# A nanobody against a MoaF-like protein from Conidiobolus coronatus

A phenylalanine on a β-strand marks the binding site on this target, a MoaF-like domain-containing protein from the fungus Conidiobolus coronatus. Around it lie an isoleucine, a serine and several charged residues. All structures and binding effects described here are computed, and none is measured.

Target sequence: MKYFLTILFATIFGLSTTVSARLTTNPLIGKTLKFSYPKEGYEYISKYLNETHLEWKILKTPDNQPVRTGTEAYTFRKIAKNIYFISWSEANGTDVIHIIDMNESKIFAHITFKDEQNPDGRRKKLNREGFVIDQT

Starting nanobody: QVQLVESGGGLVQPGGRLRLSCAASGFTFSRALMQWYRQSPGTERELVAAIAGGSGYADYGDSVKGRFTISRDNAKTTVYLEMNSLKPEDTATYYCSAATDAKEYWGRGTQVTVSS

Backbone model:
Amino acid sequence: MKYFLTILFATIFGLSTTVSARLTTNPLIGKTLKFSYPKEGYEYISKYLNETHLEWKILKTPDNQPVRTGTEAYTFRKIAKNIYFISWSEANGTDVIHIIDMNESKIFAHITFKDEQNPDGRRKKLNREGFVIDQT
Amino acid sequence: QVQLVESGGGLVQPGGRLRLSCAASGFTFSRALMQWYRQSPGTERELVAAIAGGSGYADYGDSVKGRFTISRDNAKTTVYLEMNSLKPEDTATYYCSAATDAKEYWGRGTQVTVSS
């Protein structure tokens, strides 16, 4: 910890690496993003509360299913300019990965979950592509 | 400032075709997500088609896939919806939408009526 606290004097360090406050902080914090999947007729929002937690809420389902919400601990990574990797695991065993490309207003979602018919076998998976709009 | 003006709606017989246009101004069109929504009285707005600014990637709602084609002309700052094999269920007000810079903009809509 201490050997990284004063990275501002990295010239003595002999390393080119600087431990700084992340200059490229998570730009999604404080934003509300709406995701739309035209093929599936599915819409939902995510609100990125802070660096560790997001809240999601389903807005529209193809069968008018009950509105559902959740709060998840997520991992964030900037992959490229305006392209973000977001991942989390839900208490029910569902795993979610989002690739969000704000340059193209696109989302790719990869979702895996338990196959109730074959619980010891391969997990079921869904891949969805859709659009993302900043609604903040 | 931002304007989205839809045109090309009208009355058409089942099996017919229409081409909607949305002339846009007041924002960087080439980077915007352009969308077509539709709404019938008593229903929620339905996303019909969308087309990305950069790649031109397009996708469609299941009820129109294979019949409708969205396209854009960045030089004319115009997005189009080519509608073929029209059905009475396609009767709605069609709205052009642009999403850019954390804002969503809407046109006034154009009416499409499919009836014999």

Numbering is sequential along each chain and follows no antibody scheme. Initially, binder Leu33, Ala50, Tyr57 and Asp59 gather around that phenylalanine, target Phe131, while CDR3 lies against target Ile133 and Asp134. Each step alters the working design, the best one so far. Substitutions always refer to the binder.

## Step 1: Gly54→Ser + Glu104→Gln

Gly54 in CDR2 hydrogen-bonds through its backbone to target Glu104, and the binder's own Glu104, in CDR3, rests on target Ile133. The variant shows greatly improved predicted binding and becomes the working design. Ser54 adds a side-chain hydrogen bond to target Glu104, Gln104 stays on Ile133, and binder Ala102 gains a backbone hydrogen bond to target Ser105. Both the new hydroxyl and the removal of charge near target Asp134 may help, but their effects cannot be separated.

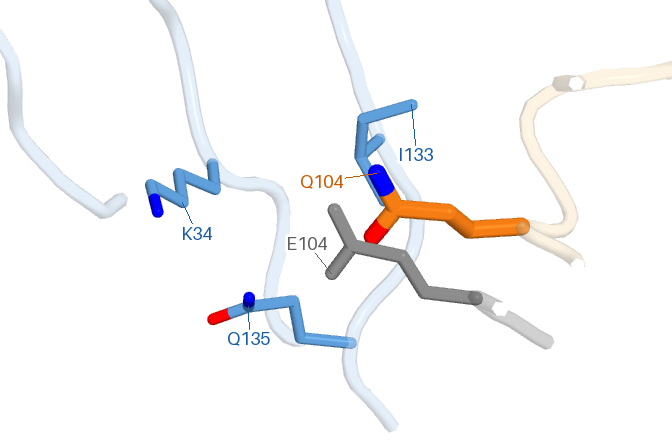
Glu104→Gln beside target Lys34, Ile133 and Gln135, with the old side chain gray, the new one orange and target residues blue. In every panel, a dashed line is a polar contact in that particular model; the text goes by what most predictions agree on, which may be fewer bonds.

## Step 2: Gln35→Phe

Gln35 in CDR1 only grazes target Ile133. In the model, the variant is likely to bind far less avidly than the working design, and it is dropped. No reliable pose emerges. Although the neighboring surface is hydrophobic, there may be too little room for a rigid ring.

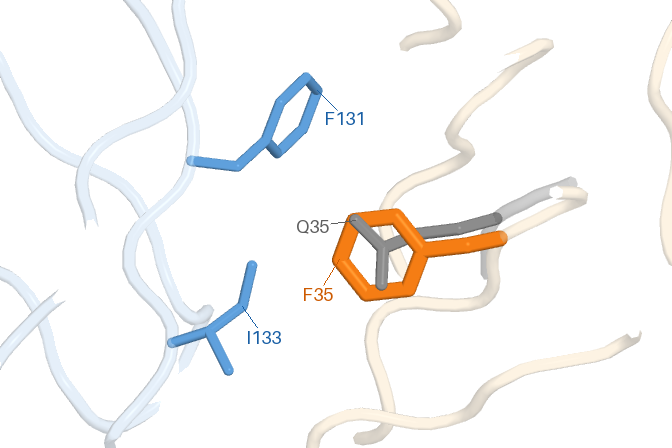
Gln35→Phe with target Phe131 and Ile133.

## Step 3: Ser55→Gln

Ser55 in CDR2 makes marginal contact with target Lys106. The variant is predicted to bind less tightly and is set aside. Glutamine touches Lys106 just as lightly, so the contacts do not explain the decline.

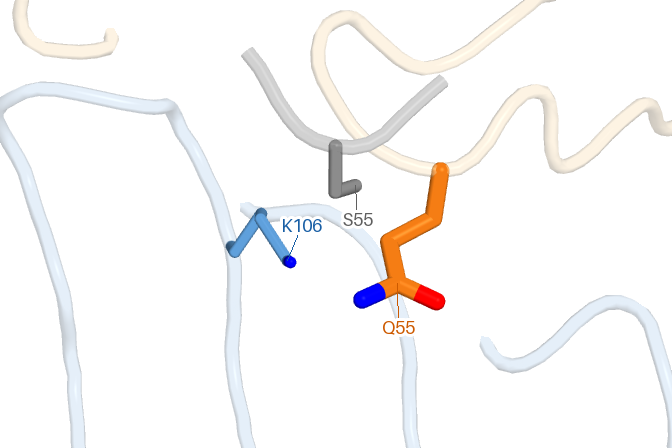
Ser55→Gln next to target Lys106.

## Step 4: Asp101→Asn

Asp101 in CDR3 brushes target Met102, Asn103 and Ser105. The variant shows improved predicted binding, and Asn101 is carried forward. Its own contacts remain light, now including target Asn82, while binder Arg31 gains a salt bridge to target Glu104. A neutral amide may suit this acidic neighborhood better than a carboxylate.

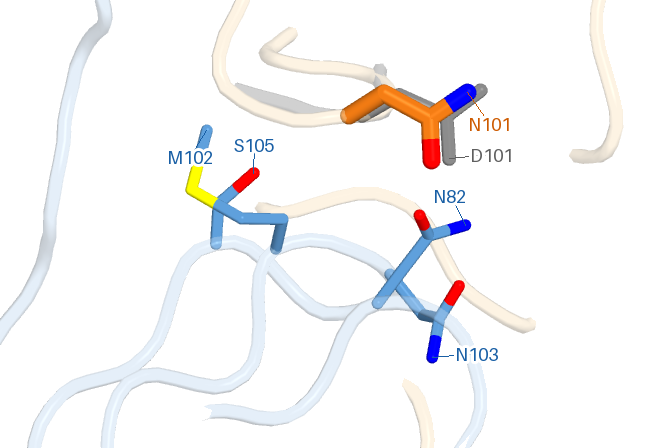
Asp101→Asn among target Asn82, Met102, Asn103 and Ser105.

## Step 5: Ala102→Trp + Gln104→Val

Ala102 in CDR3 nestles against target Met102, Ile133 and Asp134, and its backbone hydrogen-bonds to Ser105 and Asp134. Gln104 lies on target Ile133. The modelled variant is likely to bind much less avidly and is discarded. It has no dependable pose. Tryptophan could crowd the backbone pairing, or valine could be a poor replacement for glutamine; this step cannot distinguish the two.

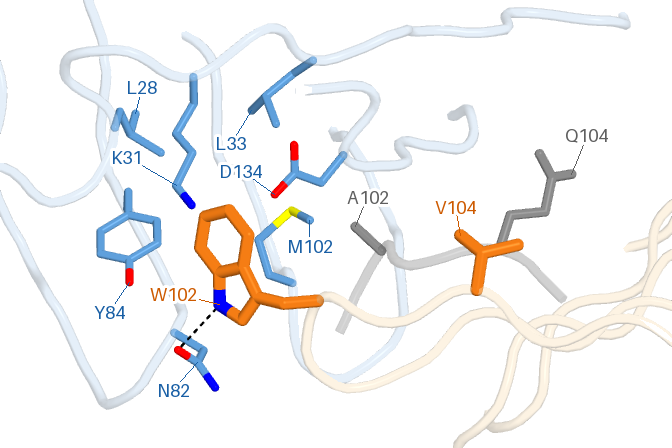
Ala102→Trp + Gln104→Val, with target residues including Tyr84, Met102 and Asp134.

## Step 6: Ala50→Ile + Gly53→His

In CDR2, Ala50 sits against target Phe131 and Gly53 skims target Glu104. By prediction, the variant should bind far less tightly, and neither substitution is kept. Ile50 still meets Phe131, and His53 packs against and hydrogen-bonds to Glu104. However, binder Ser54 loses its bonds to that glutamate and binder Tyr57 leaves target Glu129. Added bulk at either position may displace the loop.

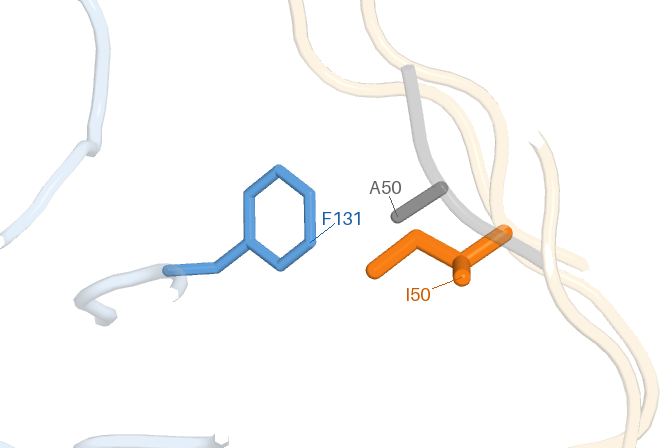
Ala50→Ile against target Phe131.

## Step 7: Asn101→Asp + Gln104→Asn

Asn101 lightly touches target Asn82, Met102, Asn103 and Ser105, while Gln104 covers target Ile133. The variant shows sharply reduced predicted binding and is dropped. The nanobody adopts a different pose, with Asp101 at target Gln135 and Asn104 hydrogen-bonded to target Lys34 and Glu43. Asp101 was compatible with the earlier pose, so the shorter side chain at 104 may contribute to the shift, although it is not tested alone.

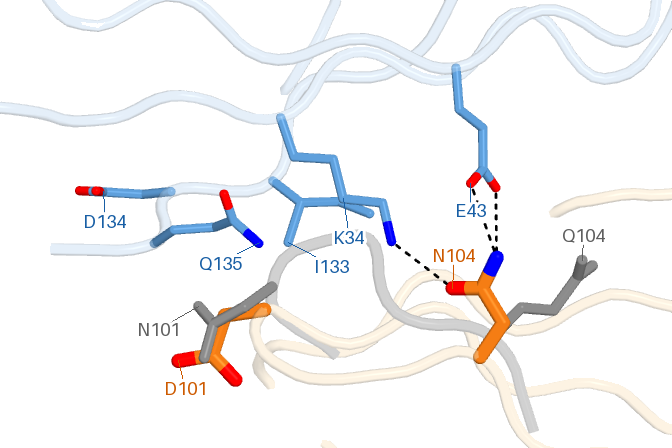
Asn101→Asp + Gln104→Asn, with the old binder laid onto the new pose, near target Lys34, Glu43, Ile133 and Gln135.

## Step 8: Tyr57→Arg

Tyr57 in CDR2 leans on target Glu129 and Phe131. The variant is predicted to bind more avidly and becomes the working design. Arg57 forms a salt bridge with Glu129 and hydrogen-bonds to its backbone, so charge pairing probably drives the gain. Elsewhere, framework Leu47 reaches Phe131, binder Asn101 pairs with the backbone of target Met102, and binder Asp59 moves away from target Lys39 and the like-charged Glu40.

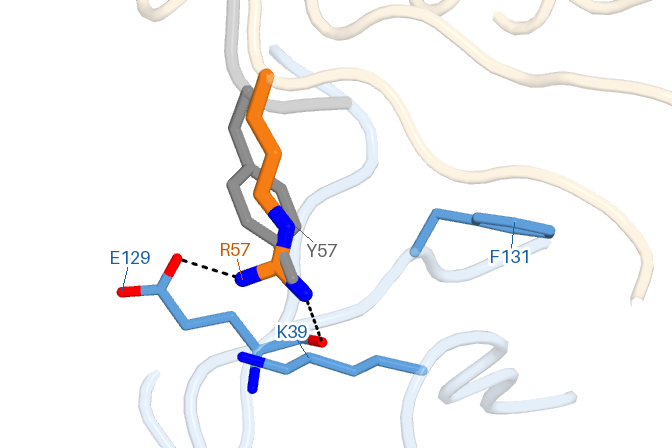
Tyr57→Arg with target Lys39, Glu129 and Phe131.

## Step 9: Ala102→Gly

Ala102 now fits against target Met102, Val132 and Ile133, retaining its backbone bonds to Ser105 and Asp134. The variant should bind much less tightly, according to the computation, and alanine stays. The model finds no convincing pose. Removing the methyl group probably both sacrifices packing and loosens the backbone that makes these bonds.

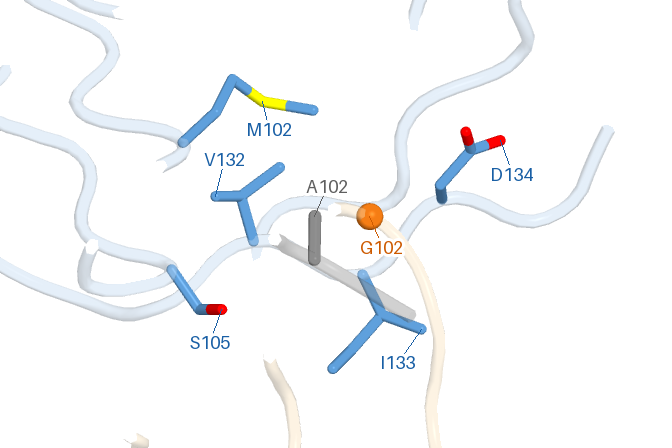
Ala102→Gly, laid onto the earlier design's pose, among target Met102, Ser105, Val132, Ile133 and Asp134.

## Step 10: Gln35→Asn

Gln35 sits just within reach of target Phe131 and Ile133. The variant shows reduced predicted binding and is not retained. Asn35 grazes only Phe131, and binder Arg31 no longer packs against target Glu104. Together with the phenylalanine result, this suggests a space that suits the length and flexibility of glutamine.

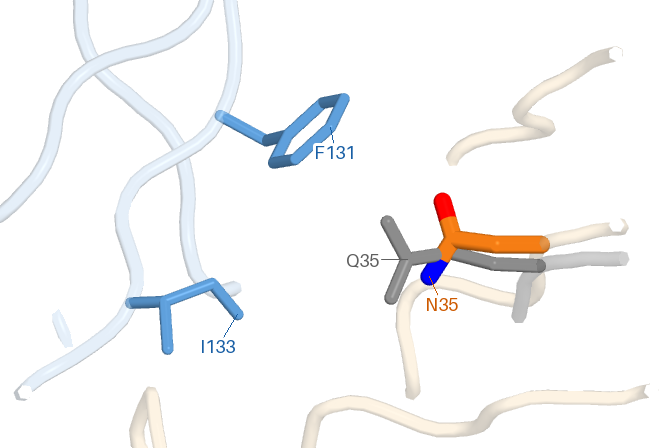
Gln35→Asn near target Phe131 and Ile133.

## Step 11: Gln104→Val

Gln104 still rests on target Ile133. The variant is expected to bind far less avidly and is discarded. Again no reliable pose is found. Valine alone could therefore account for step 5, leaving the effect of Trp102 unresolved. Like asparagine, valine is shorter than glutamine, so reach may matter more here than hydrophobicity.

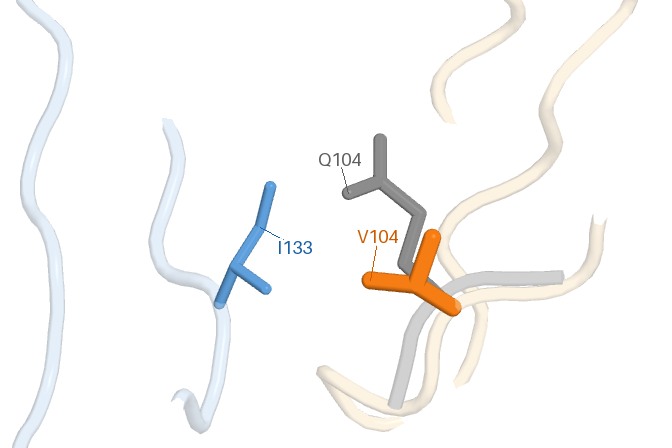
Gln104→Val beside target Ile133.

## Step 12: Asn101→Gly

Asn101 shares a backbone hydrogen bond with target Met102. In the model, the variant should bind less tightly, and asparagine is kept. Gly101 preserves the bond, so the contacts offer no clear explanation. Glycine may leave CDR3 too flexible, and lack of charge alone appears insufficient here.

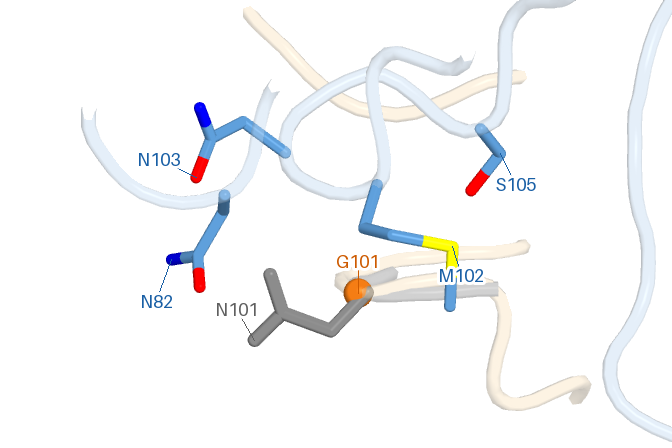
Asn101→Gly among target Asn82, Met102, Asn103 and Ser105.

## Step 13: Leu33→Tyr

Leu33 in CDR1 contacts target Ser105 and Phe131. The variant shows improved predicted binding and becomes the working design. Tyr33 keeps both contacts and extends to target Lys106 and Gly130, while binder Gln35 settles onto Phe131. The flat ring probably covers the strands more fully, with the glycine leaving room for it. This appears to outweigh the loss of backbone-mediated hydrogen bonds at binder Ser54 and Arg57.

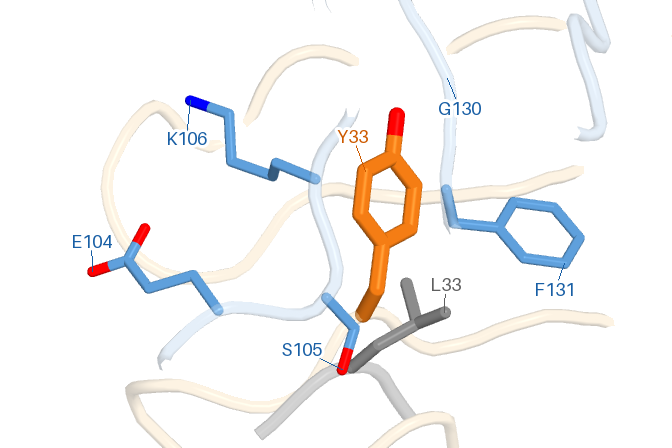
Leu33→Tyr over target Ser105, Lys106, Gly130 and Phe131.

## Step 14: Arg57→Trp

Arg57 forms its salt bridge with target Glu129, despite lying near the positively charged target Lys39. The variant is predicted to bind much less avidly and is dropped. Trp57 packs against Glu129 but cannot pair with its charge. Arginine outperforms both aromatic residues tried here, which suggests that the salt bridge is worth the nearby repulsion.

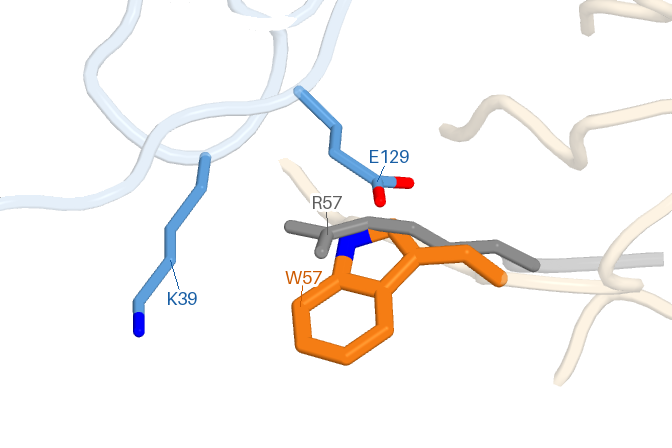
Arg57→Trp with target Lys39 and Glu129.

## Step 15: Tyr33→Trp + Ala99→Asn

Tyr33 spans target Ser105, Lys106, Gly130 and Phe131, and Ala99 in CDR3 makes a backbone hydrogen bond to Ser105. By prediction, the variant should bind far less tightly, and it is set aside. Trp33 gains a hydrogen bond to the Ser105 backbone but loses Lys106. Asn99 packs against target Ile133 and gives up the Ser105 bond. Either enlargement may disturb the fit around that serine.

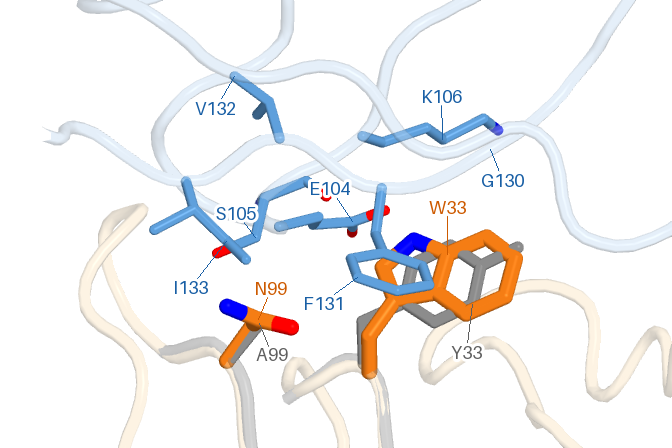
Tyr33→Trp + Ala99→Asn, with target residues including Ser105, Lys106, Phe131 and Ile133.

## The final design

The best design is that of step 13, carrying Leu33→Tyr + Gly54→Ser + Tyr57→Arg + Asp101→Asn + Glu104→Gln. Its interface is confidently modelled, and its predicted binding is far better than that of the starting nanobody.

Final nanobody: QVQLVESGGGLVQPGGRLRLSCAASGFTFSRAYMQWYRQSPGTERELVAAIAGSSGRADYGDSVKGRFTISRDNAKTTVYLEMNSLKPEDTATYYCSAATNAKQYWGRGTQVTVSS

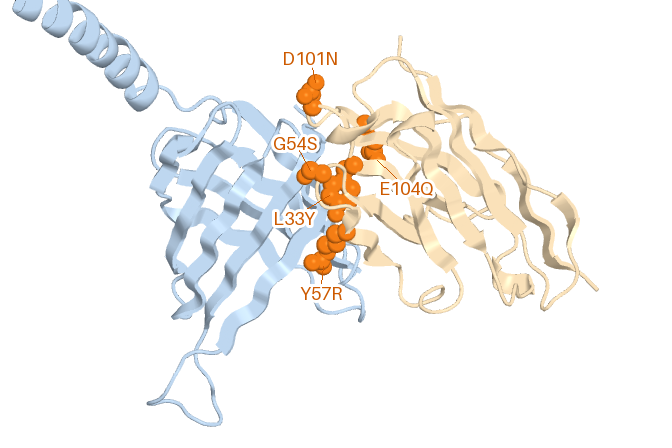
The final complex, with the target pale blue, the binder pale orange and side chains that differ from the start as orange spheres.

## What the target wants from a binder

The predictions favor enclosing target Phe131 with binder Tyr33, Gln35, Leu47 and Ala50, the tyrosine lying across the neighboring strand residues. At the acidic edge, they favor a positive side chain at binder position 57 for target Glu129. Binder Ser54 offers a hydroxyl to target Glu104, although its individual benefit is untested.

In CDR3, the backbones of Ala99, Asn101 and Ala102 hydrogen-bond to target Ser105, and Ala102 also pairs with target Asp134. The models prefer a neutral amide at 101, alanine over glycine at 102, and the long side chain of glutamine at 104, against target Ile133.

The predictions disfavor glycine at binder positions 101 and 102, shorter residues at 35 and 104, glutamine at 55, and aromatic rings at 35 and 57. Paired enlargements at 50 and 53, or beyond tyrosine at 33 together with 99, also fare poorly, even when they create new hydrogen bonds.